Substitutions in a minibinder against a Eubacterium DUF1659 domain-containing protein

The starting design is a 73-residue minibinder that lays its first helix against a helix of the target, a DUF1659 domain-containing protein from Eubacterium.

Starting design: MLSKKQKKKADKLVNTFITIKKEQGGNFKDSEVGKILMMSGKSVKELSKMSKKELLKVAEDVLEKNPDAMDDL

Target, possibly one domain of the protein: MAYERQKLKNELKIYLNYGEEGGKIKKKLKTFGGLSTDEAIATPEAVVRTAKALGTLMDPIISDITNVMYYDNIETA

Predicted structure:
């Protein structure tokens, strides 16, 4: 009986600040797929540079940049 | 014919795509930028091999036919 965990996908989470609306900060989360599942490629520097490149296409200010690695858990035997 | 604003958008789209490709080791298939460029009918493989000049032509064609393609970014 054997089990493996395999990286399935890596998602980029960009938190956007749209400024104040009705006295409250308006924030939205945008999720982008396609980050490499190889952490030697998707380093913190690479993730931030990717997010900033996407940010040039958007109007609001980036407040936070995170990523989420998804794993598939497999019984191999 | 594209406006100056749309040509500027196409340039930004291509620069962002090139940056993502560089930073992610050539993997872009699930990105929103890649999805917009694939509206041209080009495959992920074809787009990955293109020069900046070729990508700009693709991006301009996409925005000419789909003026609202980048509105949801």
């Amino acid at each position: 009986m054997a089990y493996e965990r395999q990286k399935l996908k890596n998602e980029l989470k960009i938190y956007l600040n749209y400024g104040e609306e009705g006295g409250k900060i308006k924030k939205k989360l945008k999720t982008f797929g396609g980050l490499s599942t190889d952490e030697a490629i998707a380093t913190p520097e690479a993730v931030v540079r990717t997010a900033k490149a996407l940010g040039t296409l958007m109007d609001p200010i980036i407040s936070d940049i995170t990523n989420v690695m998804y794993y598939d858990n497999i019984e191999t035997a | 014919m594209l406006s100056k604003k749309q040509k500027k958008k196409a340039d930004k789209l291509v620069n962002t795509f090139i940056t993502i490709k560089k930073e992610q080791g050539g993997n872009f298939k699930d990105s929103e930028v890649g999805k917009i460029l694939m509206m041209s009918g080009k495959s992920v493989k074809e787009l990955s091999k293109m020069s900046k000049k070729e990508l700009l032509k693709v991006a301009e064609d996409v925005l000419e036919k789909n003026p609202d393609a980048m509105d949801d970014l």

Along that first helix, T16, T19 and I20 cover target T50, A53, L54 and L57. E23 forms a salt bridge with target R49, and Q24 hydrogen-bonds to target S36 and T50. Elsewhere, E32 rests on target F32, D72 makes a backbone hydrogen bond to target K30, and L73 meets target L57. Residues belong to the binder unless marked as the target's.

All structures and outcomes here come from comparing computed predictions, and none was measured. Each mutant is built from and compared with the working design, the best so far.

1. What follows from T to N at position 16, Q to I at 24, S to T at 31 and E to L at 32? Result: Predicted binding is greatly reduced. The mutant has no reliable placement on the target. Isoleucine cannot make the side-chain hydrogen bonds of Q24, a plausible cost, but no substitution can be singled out.

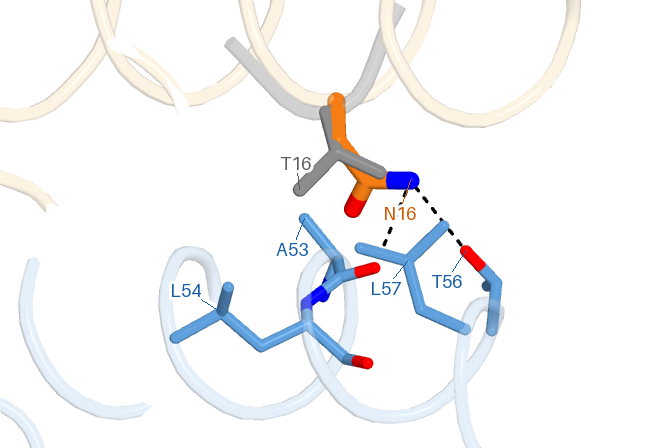
T to N at position 16 beside target A53, L54, T56 and L57, with the old side chain gray, the new one orange and target residues blue. Throughout, dashed lines are the polar contacts of just the one model drawn; a bond that most other predictions lack is treated as absent in the text.

2. What does N to A at position 27 do? Result: Predicted binding is essentially unchanged, and the starting design stays. Both residues only graze target G34 from the second helix, suggesting that the amide contributes little.

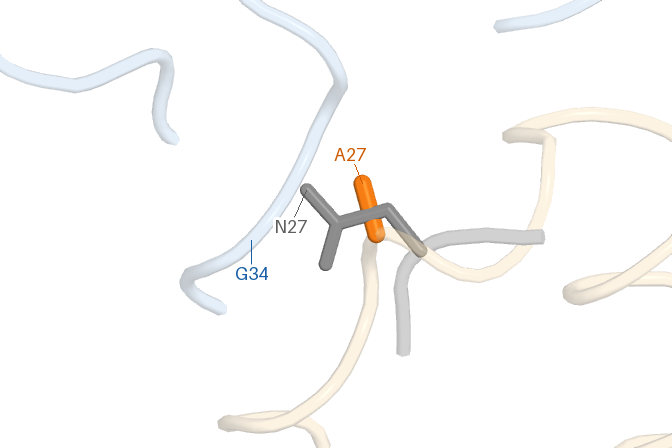
N to A at position 27, with target G34.

3. How do K to D at position 12, I to M at 20, N to A at 27 and L to F at 73 fare together? Result: The mutant is predicted to bind better and becomes the working design. The terminal F73 keeps the contact with target L57 and adds target F32 and M58, a hydrophobic patch that should suit an aromatic ring. A27 settles against target G34 and S36, while D12 and M20 keep their predecessors' contacts. E32 gains a hydrogen bond to the target G33 backbone, although K22 nears the like-charged target R49. The credit cannot be divided.

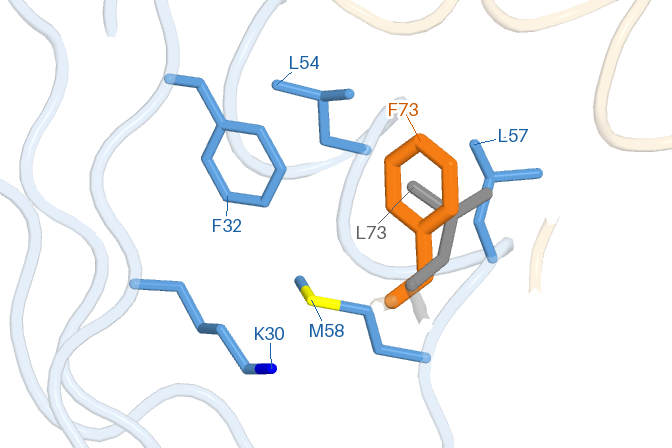
L to F at position 73, with target K30, F32, L54, L57 and M58.

4. What about G to E at position 26? Result: Predicted binding is improved, and the substitution is kept. Neither residue contacts the target consistently, so contacts do not explain the gain. Glutamate may steady the second helix better than flexible glycine.

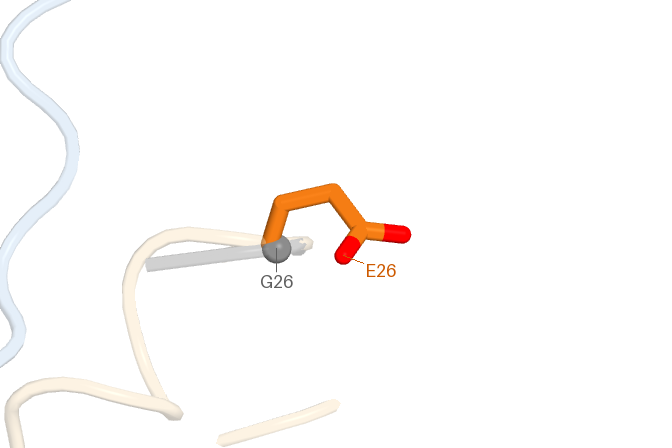
G to E at position 26, with no target residue close enough to draw.

5. How does A to S at position 27 compare? Result: Predicted binding is about the same, so alanine stays. Serine trades packing against target L35 and S36 for packing against target G34 and hydrogen bonds to the target G34 and S36 backbone. E32 loses its hold on target F32 and G33, perhaps cancelling any benefit.

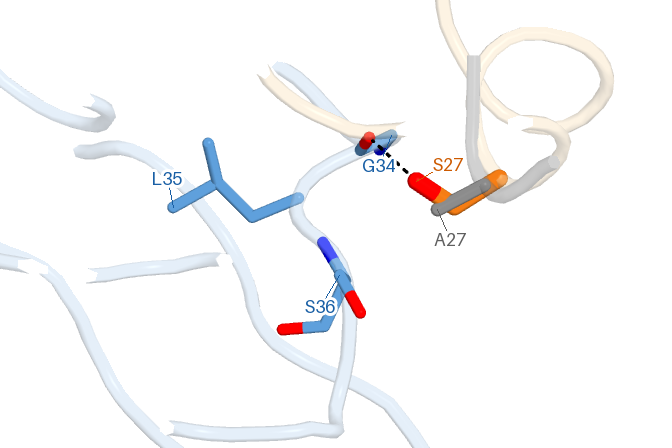
A to S at position 27, with target G34, L35 and S36.

6. What comes of V to W at position 33? Result: The calculation strongly disfavors it. V33, in the third helix, lightly brushes target L54 and L57, and with tryptophan no dependable complex emerges. The large ring may not fit there.

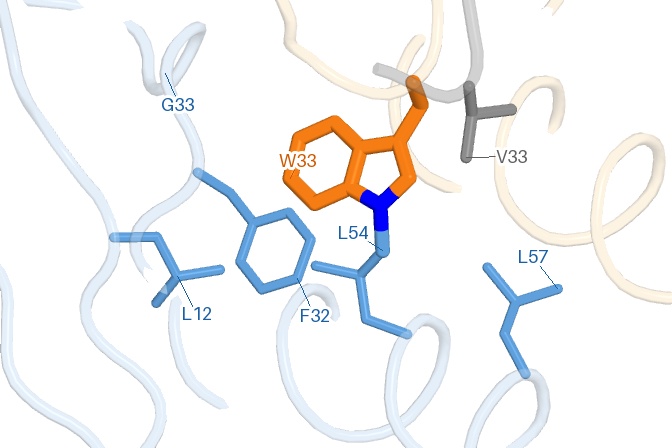
V to W at position 33, with target L12, F32, G33, L54 and L57.

7. What happens with M to S at position 20, Q to Y at 24, S to N at 31 and F to M at 73? Result: The mutant is predicted to bind far worse. Its placement is uncertain. Serine offers little to replace the packing of M20 on target T50 and L54, and tyrosine is unlikely to reproduce the hydrogen bonds of Q24, though any of the four could contribute.

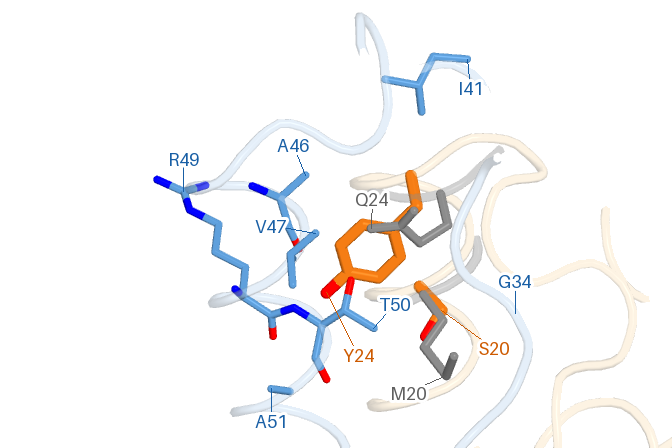
Q to Y at position 24 and M to S at 20, laid onto the earlier design's pose, with target G34, I41, A46, V47, R49, T50 and A51.

8. What is the effect of E to L at position 23, S to L at 31, D to Y at 72 and F to M at 73? Result: They are predicted to impair binding severely. No trustworthy arrangement is found. Leucine cannot keep the E23 salt bridge to target R49, and methionine lacks the ring that lay on target F32 and L57, but neither loss is tested alone.

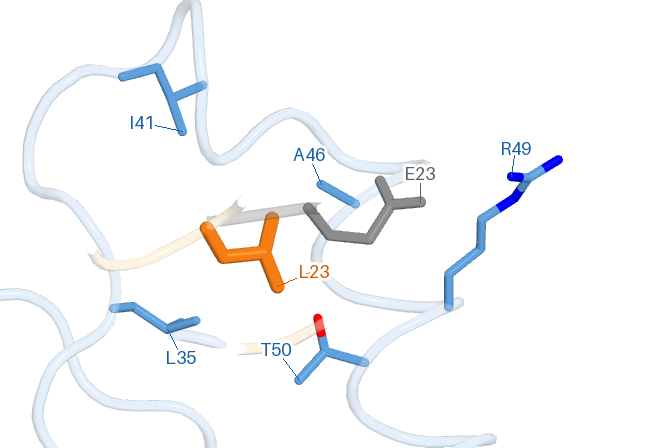
E to L at position 23, with target L35, I41, A46, R49 and T50.

9. How do T to V at position 16, A to N at 27, D to K at 30 and F to L at 73 fare? Result: Predicted binding is reduced. Valine keeps threonine's packing but, lacking a hydroxyl, loses the hydrogen bonds to target T56 and the target A53 backbone. L73 only skims the hydrophobic patch, and the bonds from Q24 to target A46 and D72 to target K30 disappear. Position 30 stays peripheral. Together the losses seem to outweigh a new bond from N27 to the target L35 backbone.

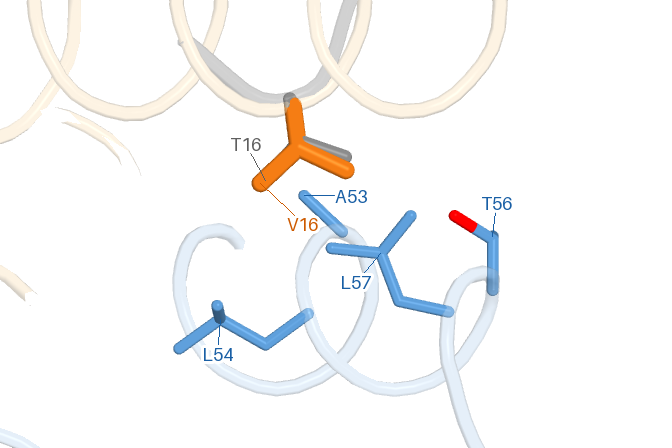
T to V at position 16, with target A53, L54, T56 and L57.

10. What does A to L at position 27 do? Result: Predicted binding is sharply reduced. Alanine sits against target L35 and S36, whereas leucine merely grazes target G34. F28 gains packing on target G34, but Q24, E32 and F73 lose interactions with target A46, G33 and F32, respectively. A bulky hydrophobic group here probably shifts the wider interface.

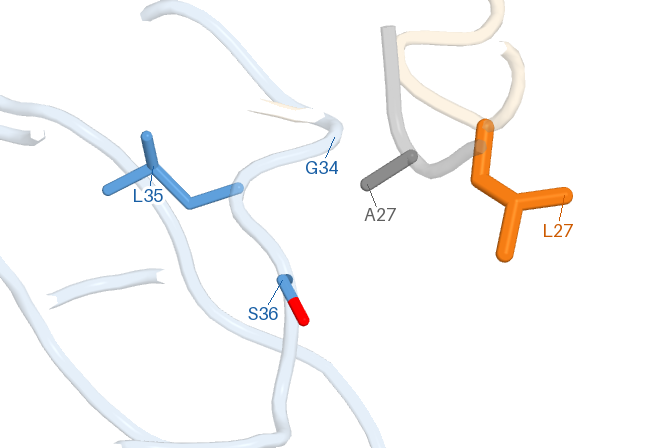
A to L at position 27, with target G34, L35 and S36.

11. What follows from L to G at position 13, E to F at 23, D to E at 30 and E to A at 32? Result: This combination is heavily disfavored by the calculation. The binder cannot be placed reliably. The glutamates that engaged target R49, F32 and G33 are gone, and glycine may loosen the first helix, so several causes are possible.

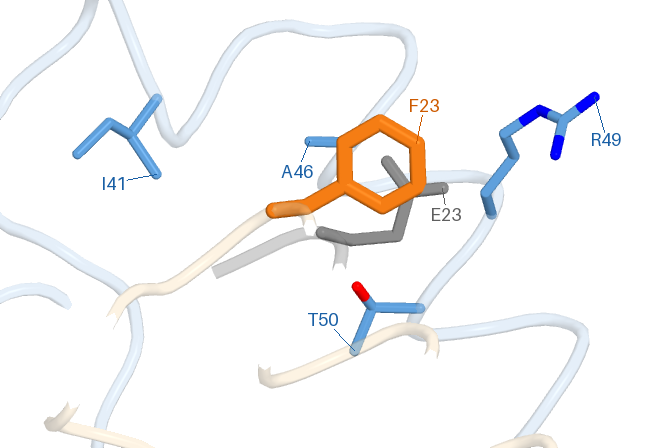
E to F at position 23, with target I41, A46, R49 and T50.

12. What about Q to W at position 24? Result: The mutant is predicted to bind much worse. Glutamine hydrogen-bonds to target T50 and the backbone of target S36 and A46, while tryptophan yields no credible complex. The site appears to need a slim amide that both donates and accepts hydrogen bonds.

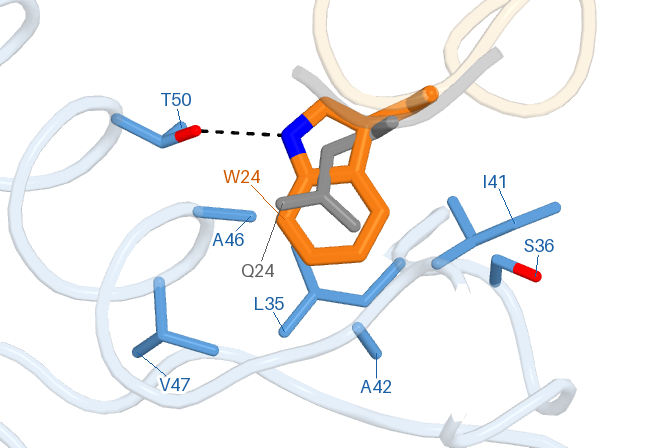
Q to W at position 24, with target L35, S36, I41, A42, A46, V47 and T50.

13. How does F to M at position 28 compare? Result: It is favored by the calculation and joins the working design. Both side chains, in the second helix, make only glancing contact with target G34, which leaves the gain unexplained.

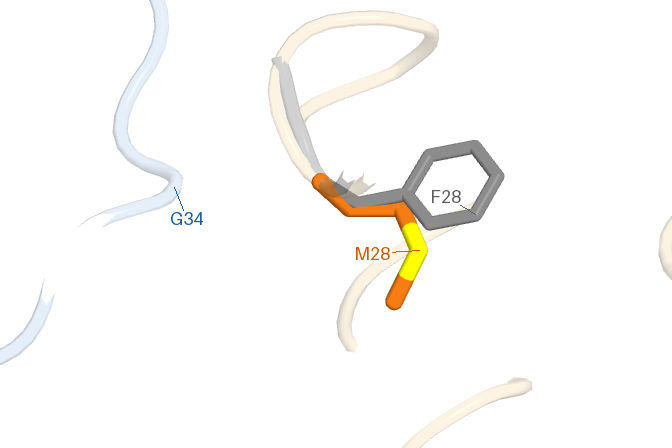
F to M at position 28, with target G34.

14. What comes of M to Y at position 28? Result: Predicted binding is about level, so methionine stays. Tyrosine likewise just brushes target G34. New packing by D12 on target T56, and by M20 and A27 on target G34, may offset losing the T16 bond to target T56 and Q24 packing on target T50.

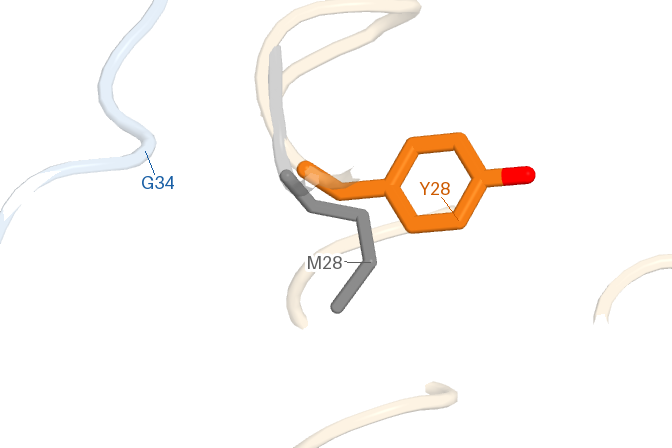
M to Y at position 28, with target G34.

15. What happens with D to T at position 12, T to I at 16, D to Y at 30 and V to P at 33? Result: Predicted binding is greatly reduced. No clear binding mode remains. Isoleucine lacks the hydrogen-bonding hydroxyl of T16, and proline may distort the third helix, but the effects cannot be separated.

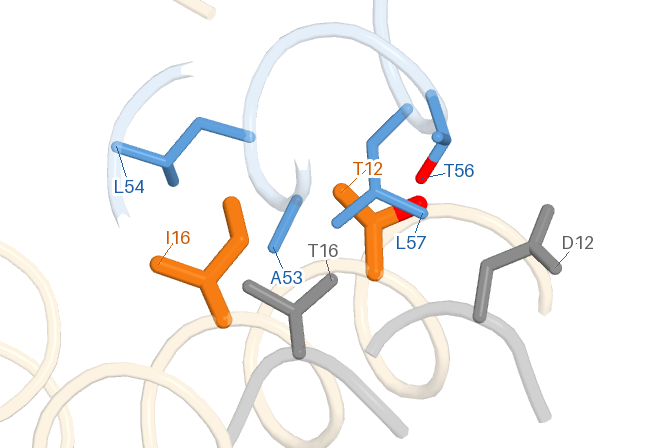
T to I at position 16 and D to T at 12, with target A53, L54, T56 and L57.

16. What is the effect of Q to G at position 24, D to E at 30, S to A at 31 and F to H at 73? Result: The calculation strongly disfavors the mutant. Its position on the target is unresolved. Glycine removes the Q24 amide, and histidine is a more polar partner for target F32 and L57; either could matter.

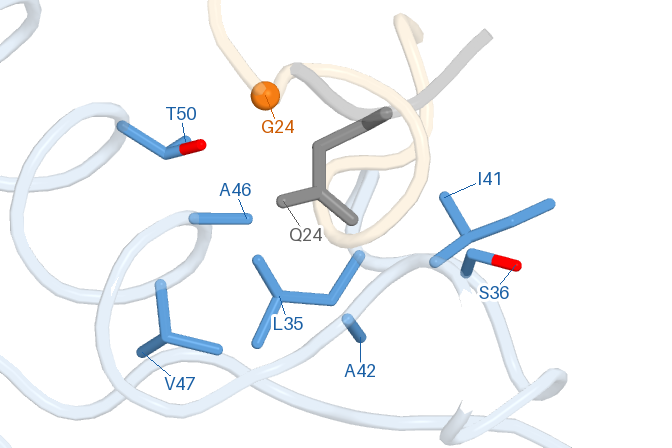
Q to G at position 24, with target L35, S36, I41, A42, A46, V47 and T50.

17. What does S to T at position 31 do? Result: It is predicted to impair binding greatly. This loop serine lightly touches target G33 and G34, and threonine only the former. F73 gains target M58, but Q24 loses its bond to target A46 and its packing on target T50, and E32 loses its bond to target G33. The added methyl may reshape the loop, and might also have hurt the first mutant.

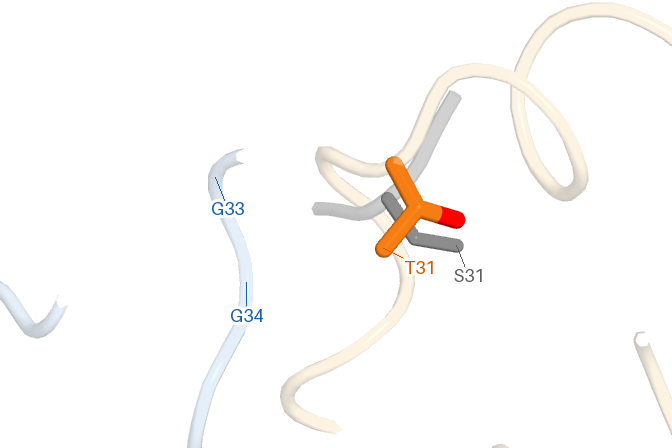
S to T at position 31, with target G33 and G34.

The best design overall is mutant 13, predicted to bind far better than the start. It carries K to D at position 12, I to M at 20, G to E at 26, N to A at 27, F to M at 28 and L to F at 73.

Final design: MLSKKQKKKADDLVNTFITMKKEQGEAMKDSEVGKILMMSGKSVKELSKMSKKELLKVAEDVLEKNPDAMDDF

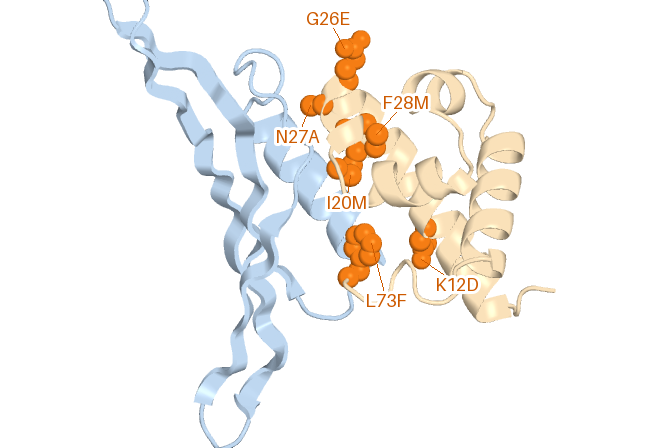
The final complex, with the target pale blue, the binder pale orange and side chains that differ from the start as orange spheres.

Against this target, the predictions favor hydrophobic packing framed by polar anchors: a hydroxyl at 16 for target A53 and T56, an acid at 23 for target R49, glutamine at 24 for target S36, A46 and T50, and glutamate at 32 for target F32 and G33. A hydrophobic residue at 20 covers target T50 and L54, and phenylalanine at 73 covers target F32 and L57. Of these positions, only 24 was changed alone, so the other preferences are less certain.

Around that core, the predictions favor glutamate at 26, alanine or serine at 27, methionine or tyrosine at 28, and serine at 31. They argue against tryptophan at 24 or 33, leucine at 27 and threonine at 31: even a residue that scarcely meets the target may have little room to grow.